Mutating a nanobody against archaeal translation initiation factor 2 subunit beta

The target is archaeal translation initiation factor 2 subunit beta: MAEYDYDELLNRAQNEVKDPEKTQKSRFEIPKADVYKEGNVTIINNLLTIAKKFNRDPDHLIKFLADKLGTSGKKKDEKASFKGSFSQNYINNRIKEYTETYLFCYECKSPDTRFVKVDDVKMLKCDACGARKSLQSVTK

The starting nanobody, numbered sequentially, is: QLQLVESGGGLVQAGGSLRLSCTASGSFNPVGWFRQGPGKEREFVAYISPITGRQYYADSVKGRFTISRDNAKNTLYLQMNSLKSEDTAVYYCAAQPSPDYYEEVWGKGTRVTVSS

The predicted pose of the binder on its target:
């Protein structure tokens, strides 16, 4: 069904398409940025809400986005502004990159993670599976 | 300064029930319960993810304890059912003060004594 060898898809057929149990297959939905452009400035109206959804510091997310966009960014009220004109899709893809780098567990892909420091090494710790990943090699 | 206040502990008969509360003020977001029994090290009891709301439990309490949170009151709860003498402990609420803090902050604890 999903794959690419359709004989195999027919064998797996829709008979197996009943995955709704479903809380364990919890689907974490990455919020979409609400982007507004004004002149040569791009504003993300809901940036702080997005950071709060991730349980992350909005300044950390803003710095990541500014770096990826090749520009400067700052907080303004509940929003973030970035010099330059960037599409909503482009910004959403950068936010997805943020989640893959700093939110999702590298082992089990759970978003239930937090930053910890072990022996002065900053790490991403997964509360679902217990895995730890050094962020020093990832952030540089 | 005390930013986390646990309550609801007490004396209860085995098989009974008790509900603990933890109210946080300021920027603290209480997310977990730990306990320390007599002569034991502090151990994990329950956690509720601030990201997904998914609940995690120690094996010794699964099926008996339920963690929950009231975000409007910034209050964390632990419903403890089918209590056993082994559940006798001081129960601590835990929070991270902000996402960049690496260590948890603890309340004073509330004592639970389960009599047989």
């Amino acid at each position: 069904m999903a794959e690419y060898d359709y004989d195999e898809l027919l064998n797996r057929a829709q008979n197996e398409v009943k995955d709704p149990e479903k809380t364990q297959k919890s689907r974490f939905e990455i919020p979409k940025a609400d982007v507004y452009k004004e002149g040569n400035v791009t504003i993300i109206n809901n940036l702080l809400t997005i950071a709060k959804k991730f349980n992350r510091d909005p300044d950390h997310l803003i710095k990541f986005l500014a770096d990826k966009l090749g520009t400067s960014g700052k907080k303004k009220d509940e929003k973030a502004s970035f010099k330059g004109s960037f599409s909503q899709n482009y910004i959403n893809n950068r936010i997805k990159e943020y989640t893959e780098t700093y939110l999702f567990c590298y082992e089990c892909k759970s978003p239930d993670t937090r930053f910890v420091k072990v022996d002065d090494v900053k790490m991403l710790k997964c509360d679902a599976c217990g895995a730890r990943k050094s962020l020093q090699s990832v952030t540089k | 300064q005390l930013q986390l206040v646990e309550s609801g502990g007490g004396l209860v008969q085995a098989g009974g029930s008790l509900r603990l509360s933890c109210t946080a003020s300021g920027s603290f977001n209480p997310v977990g319960w730990f306990r320390q029994g007599p002569g034991k090290e502090r151990e994990f009891v329950a956690y509720i993810s601030p990201i997904t709301g998914r609940q995690y439990y120690a094996d010794s309490v699964k099926g008996r304890f339920t963690i929950s949170r009231d975000n409007a009151k910034n209050t964390l709860y632990l419903q403890m059912n089918s209590l056993k003498s082994e559940d006798t402990a001081v129960y601590y609420c835990a929070a991270q003060p902000s996402p960049d803090y690496y260590e948890e902050v603890w309340g004073k604890g509330t004592r639970v004594t389960v009599s047989s």

Every structure and outcome here comes from computation rather than measurement.

Problem. The binder changes Y to G at position 56, where tyrosine hydrogen-bonds to target D112 and rests against D127 and A128. What is the predicted verdict on binding?

Solution. Unfavorable: weaker predicted binding. The binder shifts toward target L9 and L10, and glycine only grazes target V17. The tyrosine probably helps anchor the original pose.

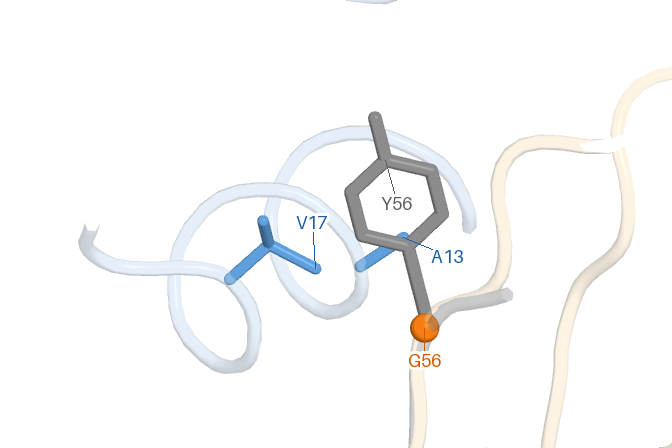
Y to G at position 56, overlaid near target A13 and V17, with the old residue gray, the new orange and the target blue. Only one of the repeated predictions is pictured each time, with dashes for its possible hydrogen bonds; the description keeps to bonds found in a majority of the models.

Problem. The starting binder changes T to N at position 52. Threonine touches target P111 and hydrogen-bonds to D112. How does this alter predicted recognition?

Solution. Predicted recognition worsens greatly, and no reliable pose emerges. Asparagine is also polar, but its longer amide may miss the geometry of threonine's hydroxyl.

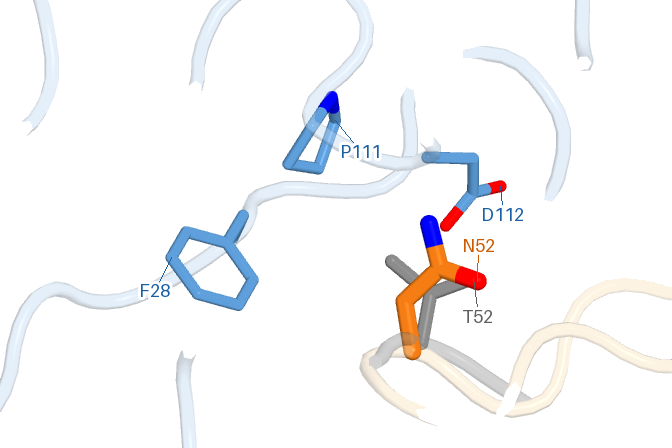
T to N at position 52, overlaid near target F28, P111 and D112.

Problem. A variant combines T to L at position 52 with Y to W at position 56, replacing two hydrogen-bond partners of target D112. Is it predicted to bind worse than the running best?

Solution. Yes, it is predicted to bind worse. In a shifted pose, leucine touches target P111 and keeps only a backbone hydrogen bond with D112, while tryptophan lies against target V17 and D19. Losing both hydroxyls may loosen the hold on D112.

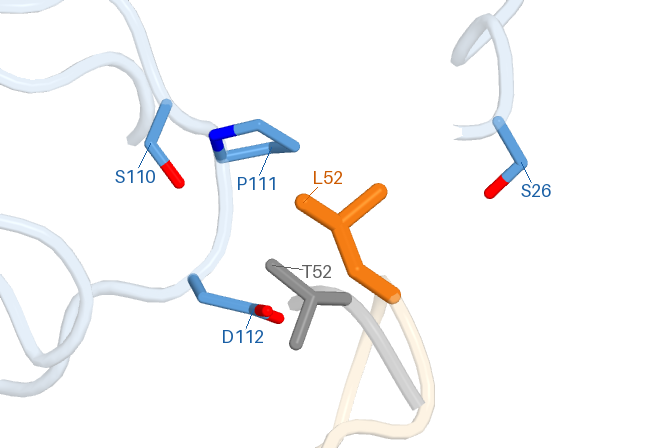
T to L at position 52, overlaid near target S110, P111 and D112.

Problem. The starting binder changes N to Y at position 29 and Y to F at positions 47 and 102. Binder N29 has no stable contact, Y47 hydrogen-bonds to target D127, and binder Y102 lies against target F115, V116, K117 and K122. Would the modelled binder hold on more firmly?

Solution. Yes, more firmly in the prediction, and this becomes the running best. The new tyrosine meets target N55, and binder F47 still touches target D127, but binder F102 has no lasting contact. Target R114 gains binder V31 as a neighbor and loses its salt bridge to binder E104. The added packing may outweigh the losses, though no mutation is isolated.

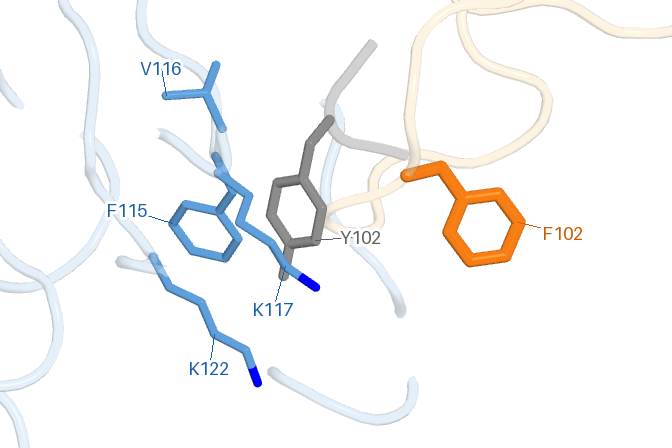
Y to F at position 102, with target F115, V116, K117 and K122.

Problem. The binder changes Y to D at position 29, which touches target N55, and T to Q at position 52, which hydrogen-bonds to target D112. Would ordering this variant be expected to give a better binder?

Solution. No, a far worse one is expected, with no dependable pose. Aspartate gives up the ring and glutamine may be too long, so either could be responsible.

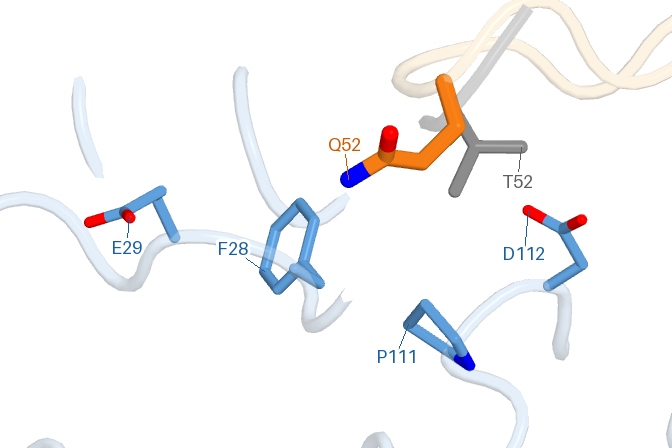
T to Q at position 52, overlaid near target F28, P111 and D112.

Problem. The mutations are V to W at position 31, T to R at position 52 and Y to K at position 56. The valine touches target R114, and the other two hydrogen-bond to target D112. Is this a predicted upgrade?

Solution. No, a steep predicted downgrade, without a trustworthy pose. Positive charges might seem to suit D112, but long, flexible side chains may replace its hydroxyl partners poorly. Tryptophan could also crowd the interface.

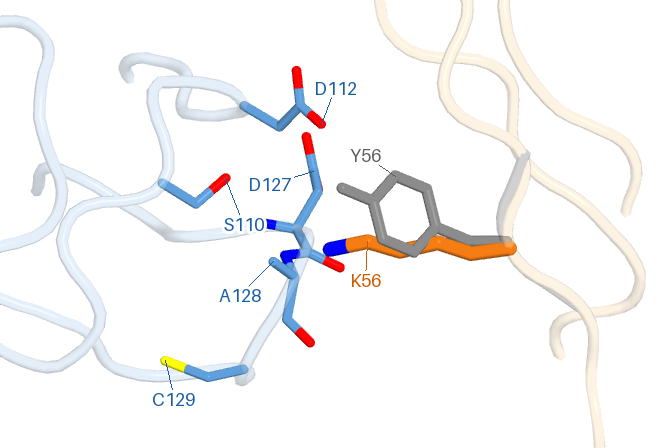
Y to K at position 56, overlaid near target D112, D127 and A128.

Problem. The binder changes S to N at position 49, where serine hydrogen-bonds to target D112. What is the computed verdict?

Solution. Unfavorable: much weaker computed binding, with the pose uncertain. The space beside D112 probably fits a small hydroxyl better than an amide.

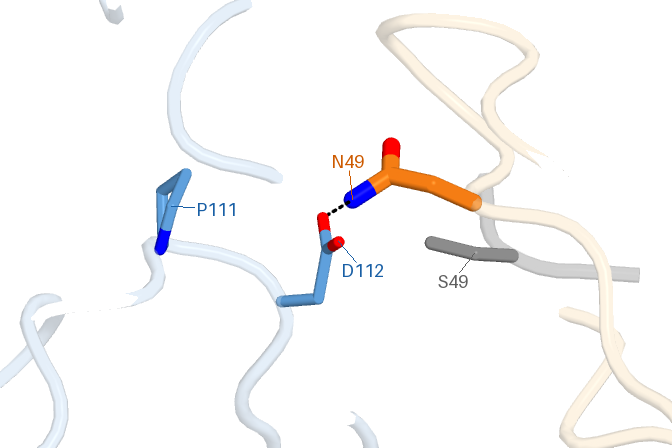
S to N at position 49, with target P111 and D112.

Problem. A variant has I to N at position 51, D to N at position 100 and Y to S at position 101. Isoleucine nestles against target F28, F54, N55 and P111, aspartate sits near the like-charged target D57, and tyrosine touches target F115, K122 and L135. How does modelled recognition change?

Solution. Modelled recognition worsens sharply. Binder N51 and N100 hydrogen-bond to the backbones of target P111 and D57 respectively, and serine just brushes target F115. The new bonds probably cannot repay the lost hydrophobic packing.

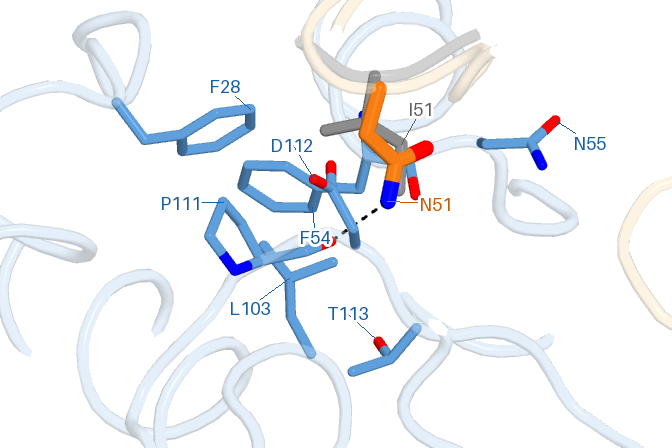
I to N at position 51, with target F28, F54, N55 and P111.

Problem. The binder changes P to R at position 50, Q to T at position 55 and D to N at position 100. Proline touches target N55, glutamine has no regular partner, and aspartate neighbors target D57. Is worse binding predicted than for the running best?

Solution. Yes, worse binding is predicted. Arginine hydrogen-bonds to target N55 and the salt bridge to target R114 returns, but the pose moves, and binder V31 and P99 each lose a contact. Removing the rigid proline may reshape its loop.

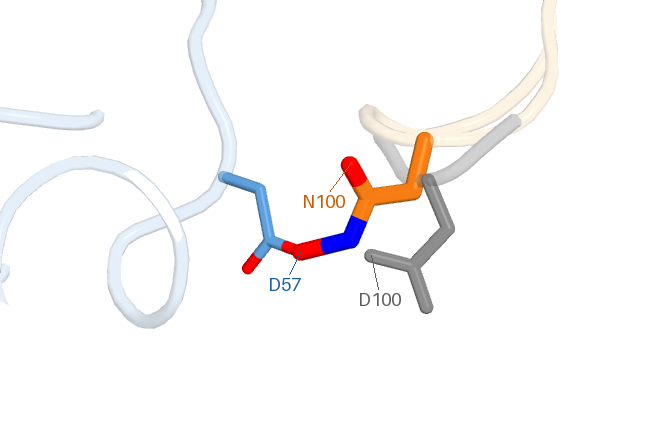
D to N at position 100, with target D57.

Problem. The binder changes T to V at position 52, a hydrogen-bond partner of target D112. Would it be expected to grip more firmly?

Solution. No, a far looser grip is expected, and no convincing pose appears. Valine has nearly threonine's shape with a methyl replacing the hydroxyl, which suggests that the hydrogen bond is what matters.

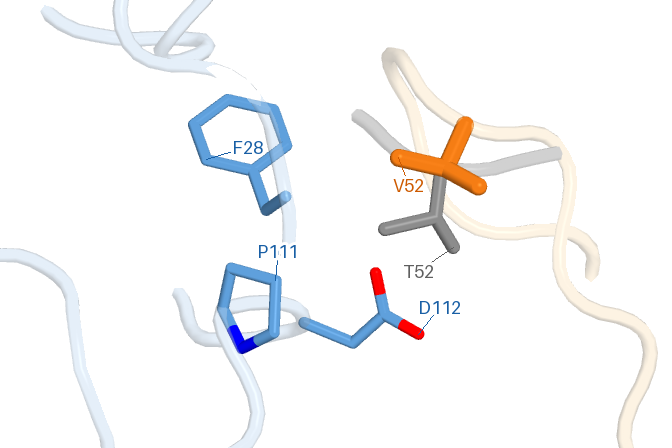
T to V at position 52, overlaid near target F28, P111 and D112.

Problem. A variant has F to Y at position 47, P to Q at position 50 and I to F at position 51. The old residues touch target D127, N55 and the patch around F28 and F54, respectively. Would ordering it give a better predicted binder?

Solution. No, a much worse predicted binder, whose placement is unresolved. Tyrosine fits position 47 in the starting design, so the lost proline or the bulkier ring at 51 seems a likelier cause.

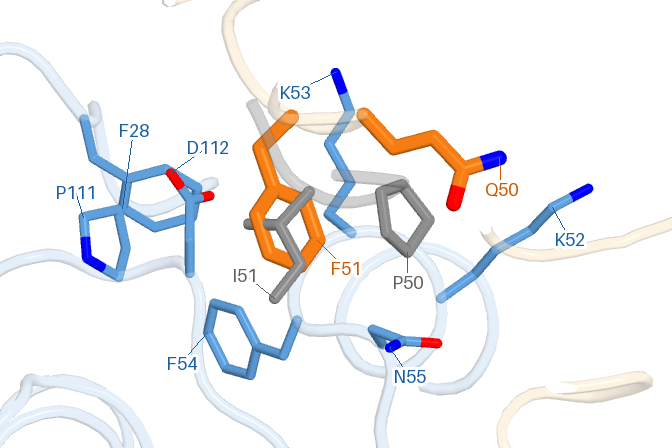
I to F at position 51 and P to Q at position 50, with target F28, F54 and N55.

Problem. The binder changes R to F at position 54, which grazes target D112, and Y to I at position 101, which contacts target F115, K122 and L135. Is this a computed upgrade?

Solution. No, a large computed downgrade, with no reliable pose. Losing a positive charge near D112 or placing a branched residue at 101 might hurt, but the effects cannot be separated.

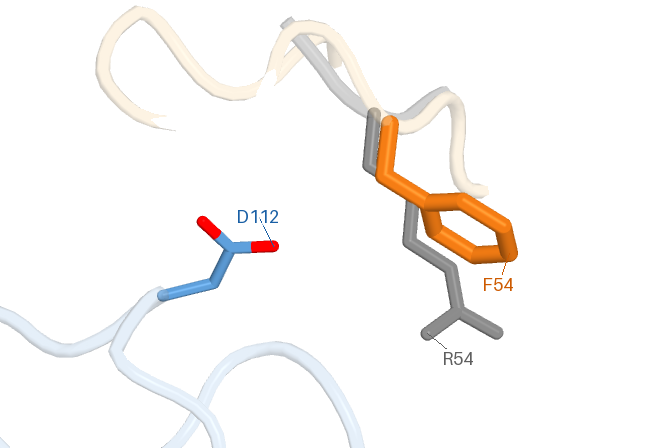
R to F at position 54, overlaid near target D112.

Problem. The mutations are V to M at position 31, beside target R114, and I to Y at position 51, against target F28, F54, N55 and P111. What is the predicted verdict?

Solution. Unfavorable: far weaker predicted binding and no settled pose. As with phenylalanine, a ring may be too bulky at 51, although methionine could contribute.

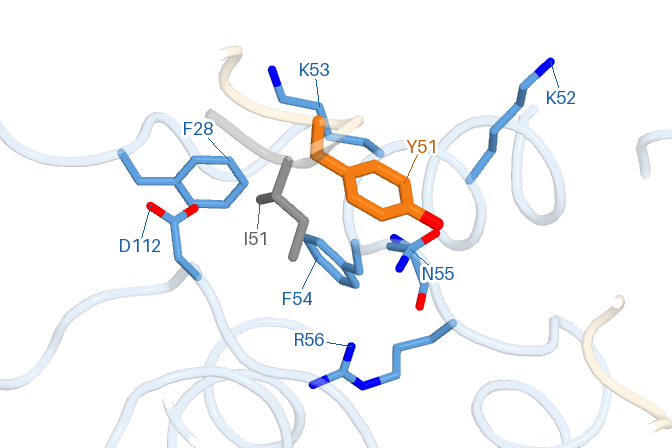
I to Y at position 51, overlaid near target F28, F54 and N55.

Problem. The binder changes Q to T at position 55, which lacks a stable contact, and D to G at position 100, near target D57. What happens to predicted recognition?

Solution. Predicted recognition improves, and both mutations join the running best. Threonine finds no regular partner, glycine skims target N55, R56, D57 and F115, and binder E104 regains its salt bridge to target R114. Relief of charge repulsion plausibly helps. Asparagine also removes that charge, but accompanying mutations may mask any benefit in those variants.

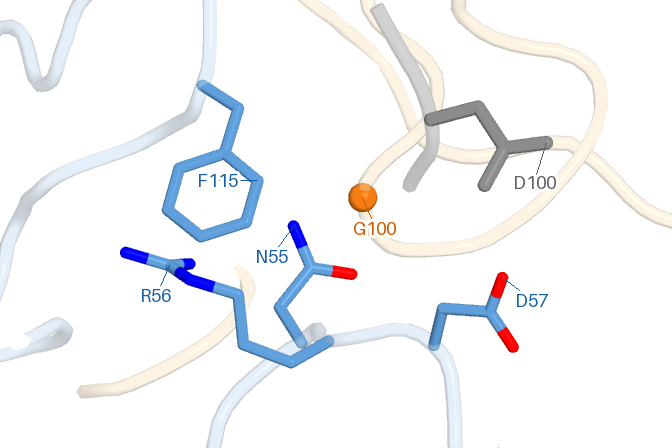
D to G at position 100, with target N55, R56, D57 and F115.

Problem. The binder changes Y to S at position 101, where tyrosine now only brushes target F115. Is it expected to bind worse than the running best?

Solution. No, it is expected to bind better, and the mutation is kept. Serine touches F115 just as lightly, so the contacts do not explain the gain.

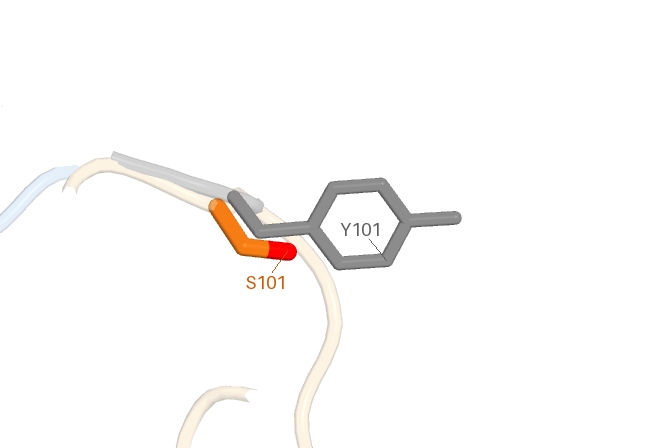
Y to S at position 101, with no target residue near enough to draw.

Problem. A variant has P to N at position 99 and G to Y at position 100. Proline rests on target N55 and R56, and glycine now shares a backbone-to-backbone hydrogen bond with N55. Would the modelled hold be firmer?

Solution. No, the modelled hold is far weaker. Asparagine scarcely reaches N55 and R56, and tyrosine leans on target D57 without the backbone bond. Proline and glycine probably give this loop a shape that fits.

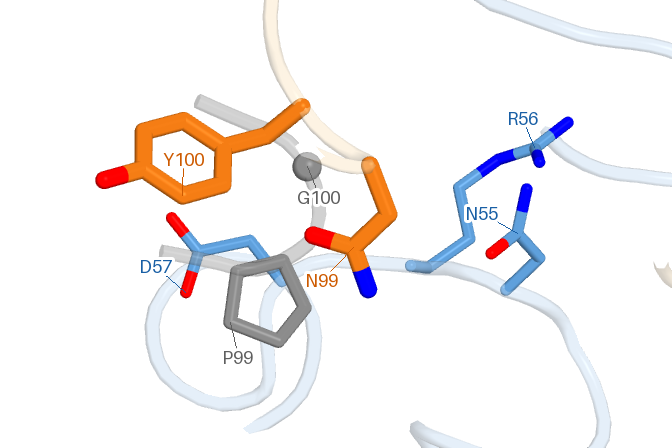
G to Y at position 100 and P to N at position 99, with target N55, R56 and D57.

The best design carries Y29, F47, T55, G100, S101 and F102, and is predicted to bind far better than the start: QLQLVESGGGLVQAGGSLRLSCTASGSFYPVGWFRQGPGKEREFVAFISPITGRTYYADSVKGRFTISRDNAKNTLYLQMNSLKSEDTAVYYCAAQPSPGSFEEVWGKGTRVTVSS

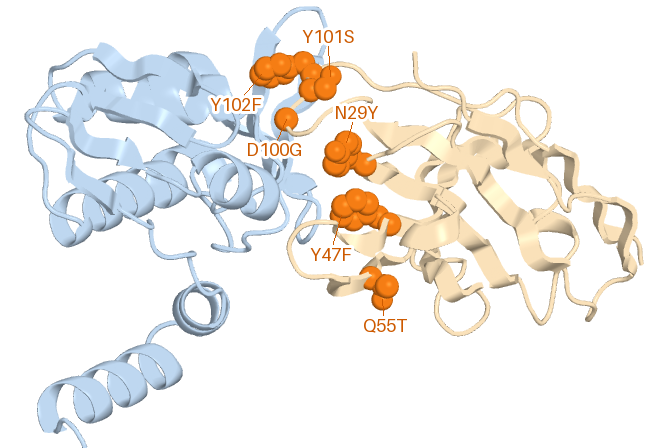
The final complex, with the target pale blue, the binder pale orange and mutated side chains as orange spheres.

The predictions favor hydroxyls on binder S49, T52 and Y56, all hydrogen-bonded to target D112. They also favor an aliphatic residue, binder I51, against target F28, F54 and P111, and binder prolines 50 and 99 against target N55, whose backbone pairs with binder G100. In the best model, the binder's aromatic F47 meets target D127, its F102 settles against target F115, V116, K117, K122 and L135, and its acidic E104 pairs with target R114. In that setting, serine is preferred to tyrosine at binder position 101.

The predictions argue most clearly against removing or displacing the hydroxyls around target D112. Less certainly, because the mutations come in groups, they disfavor polar or aromatic residues at binder position 51, loss of either proline, and negative charge or bulk at position 100.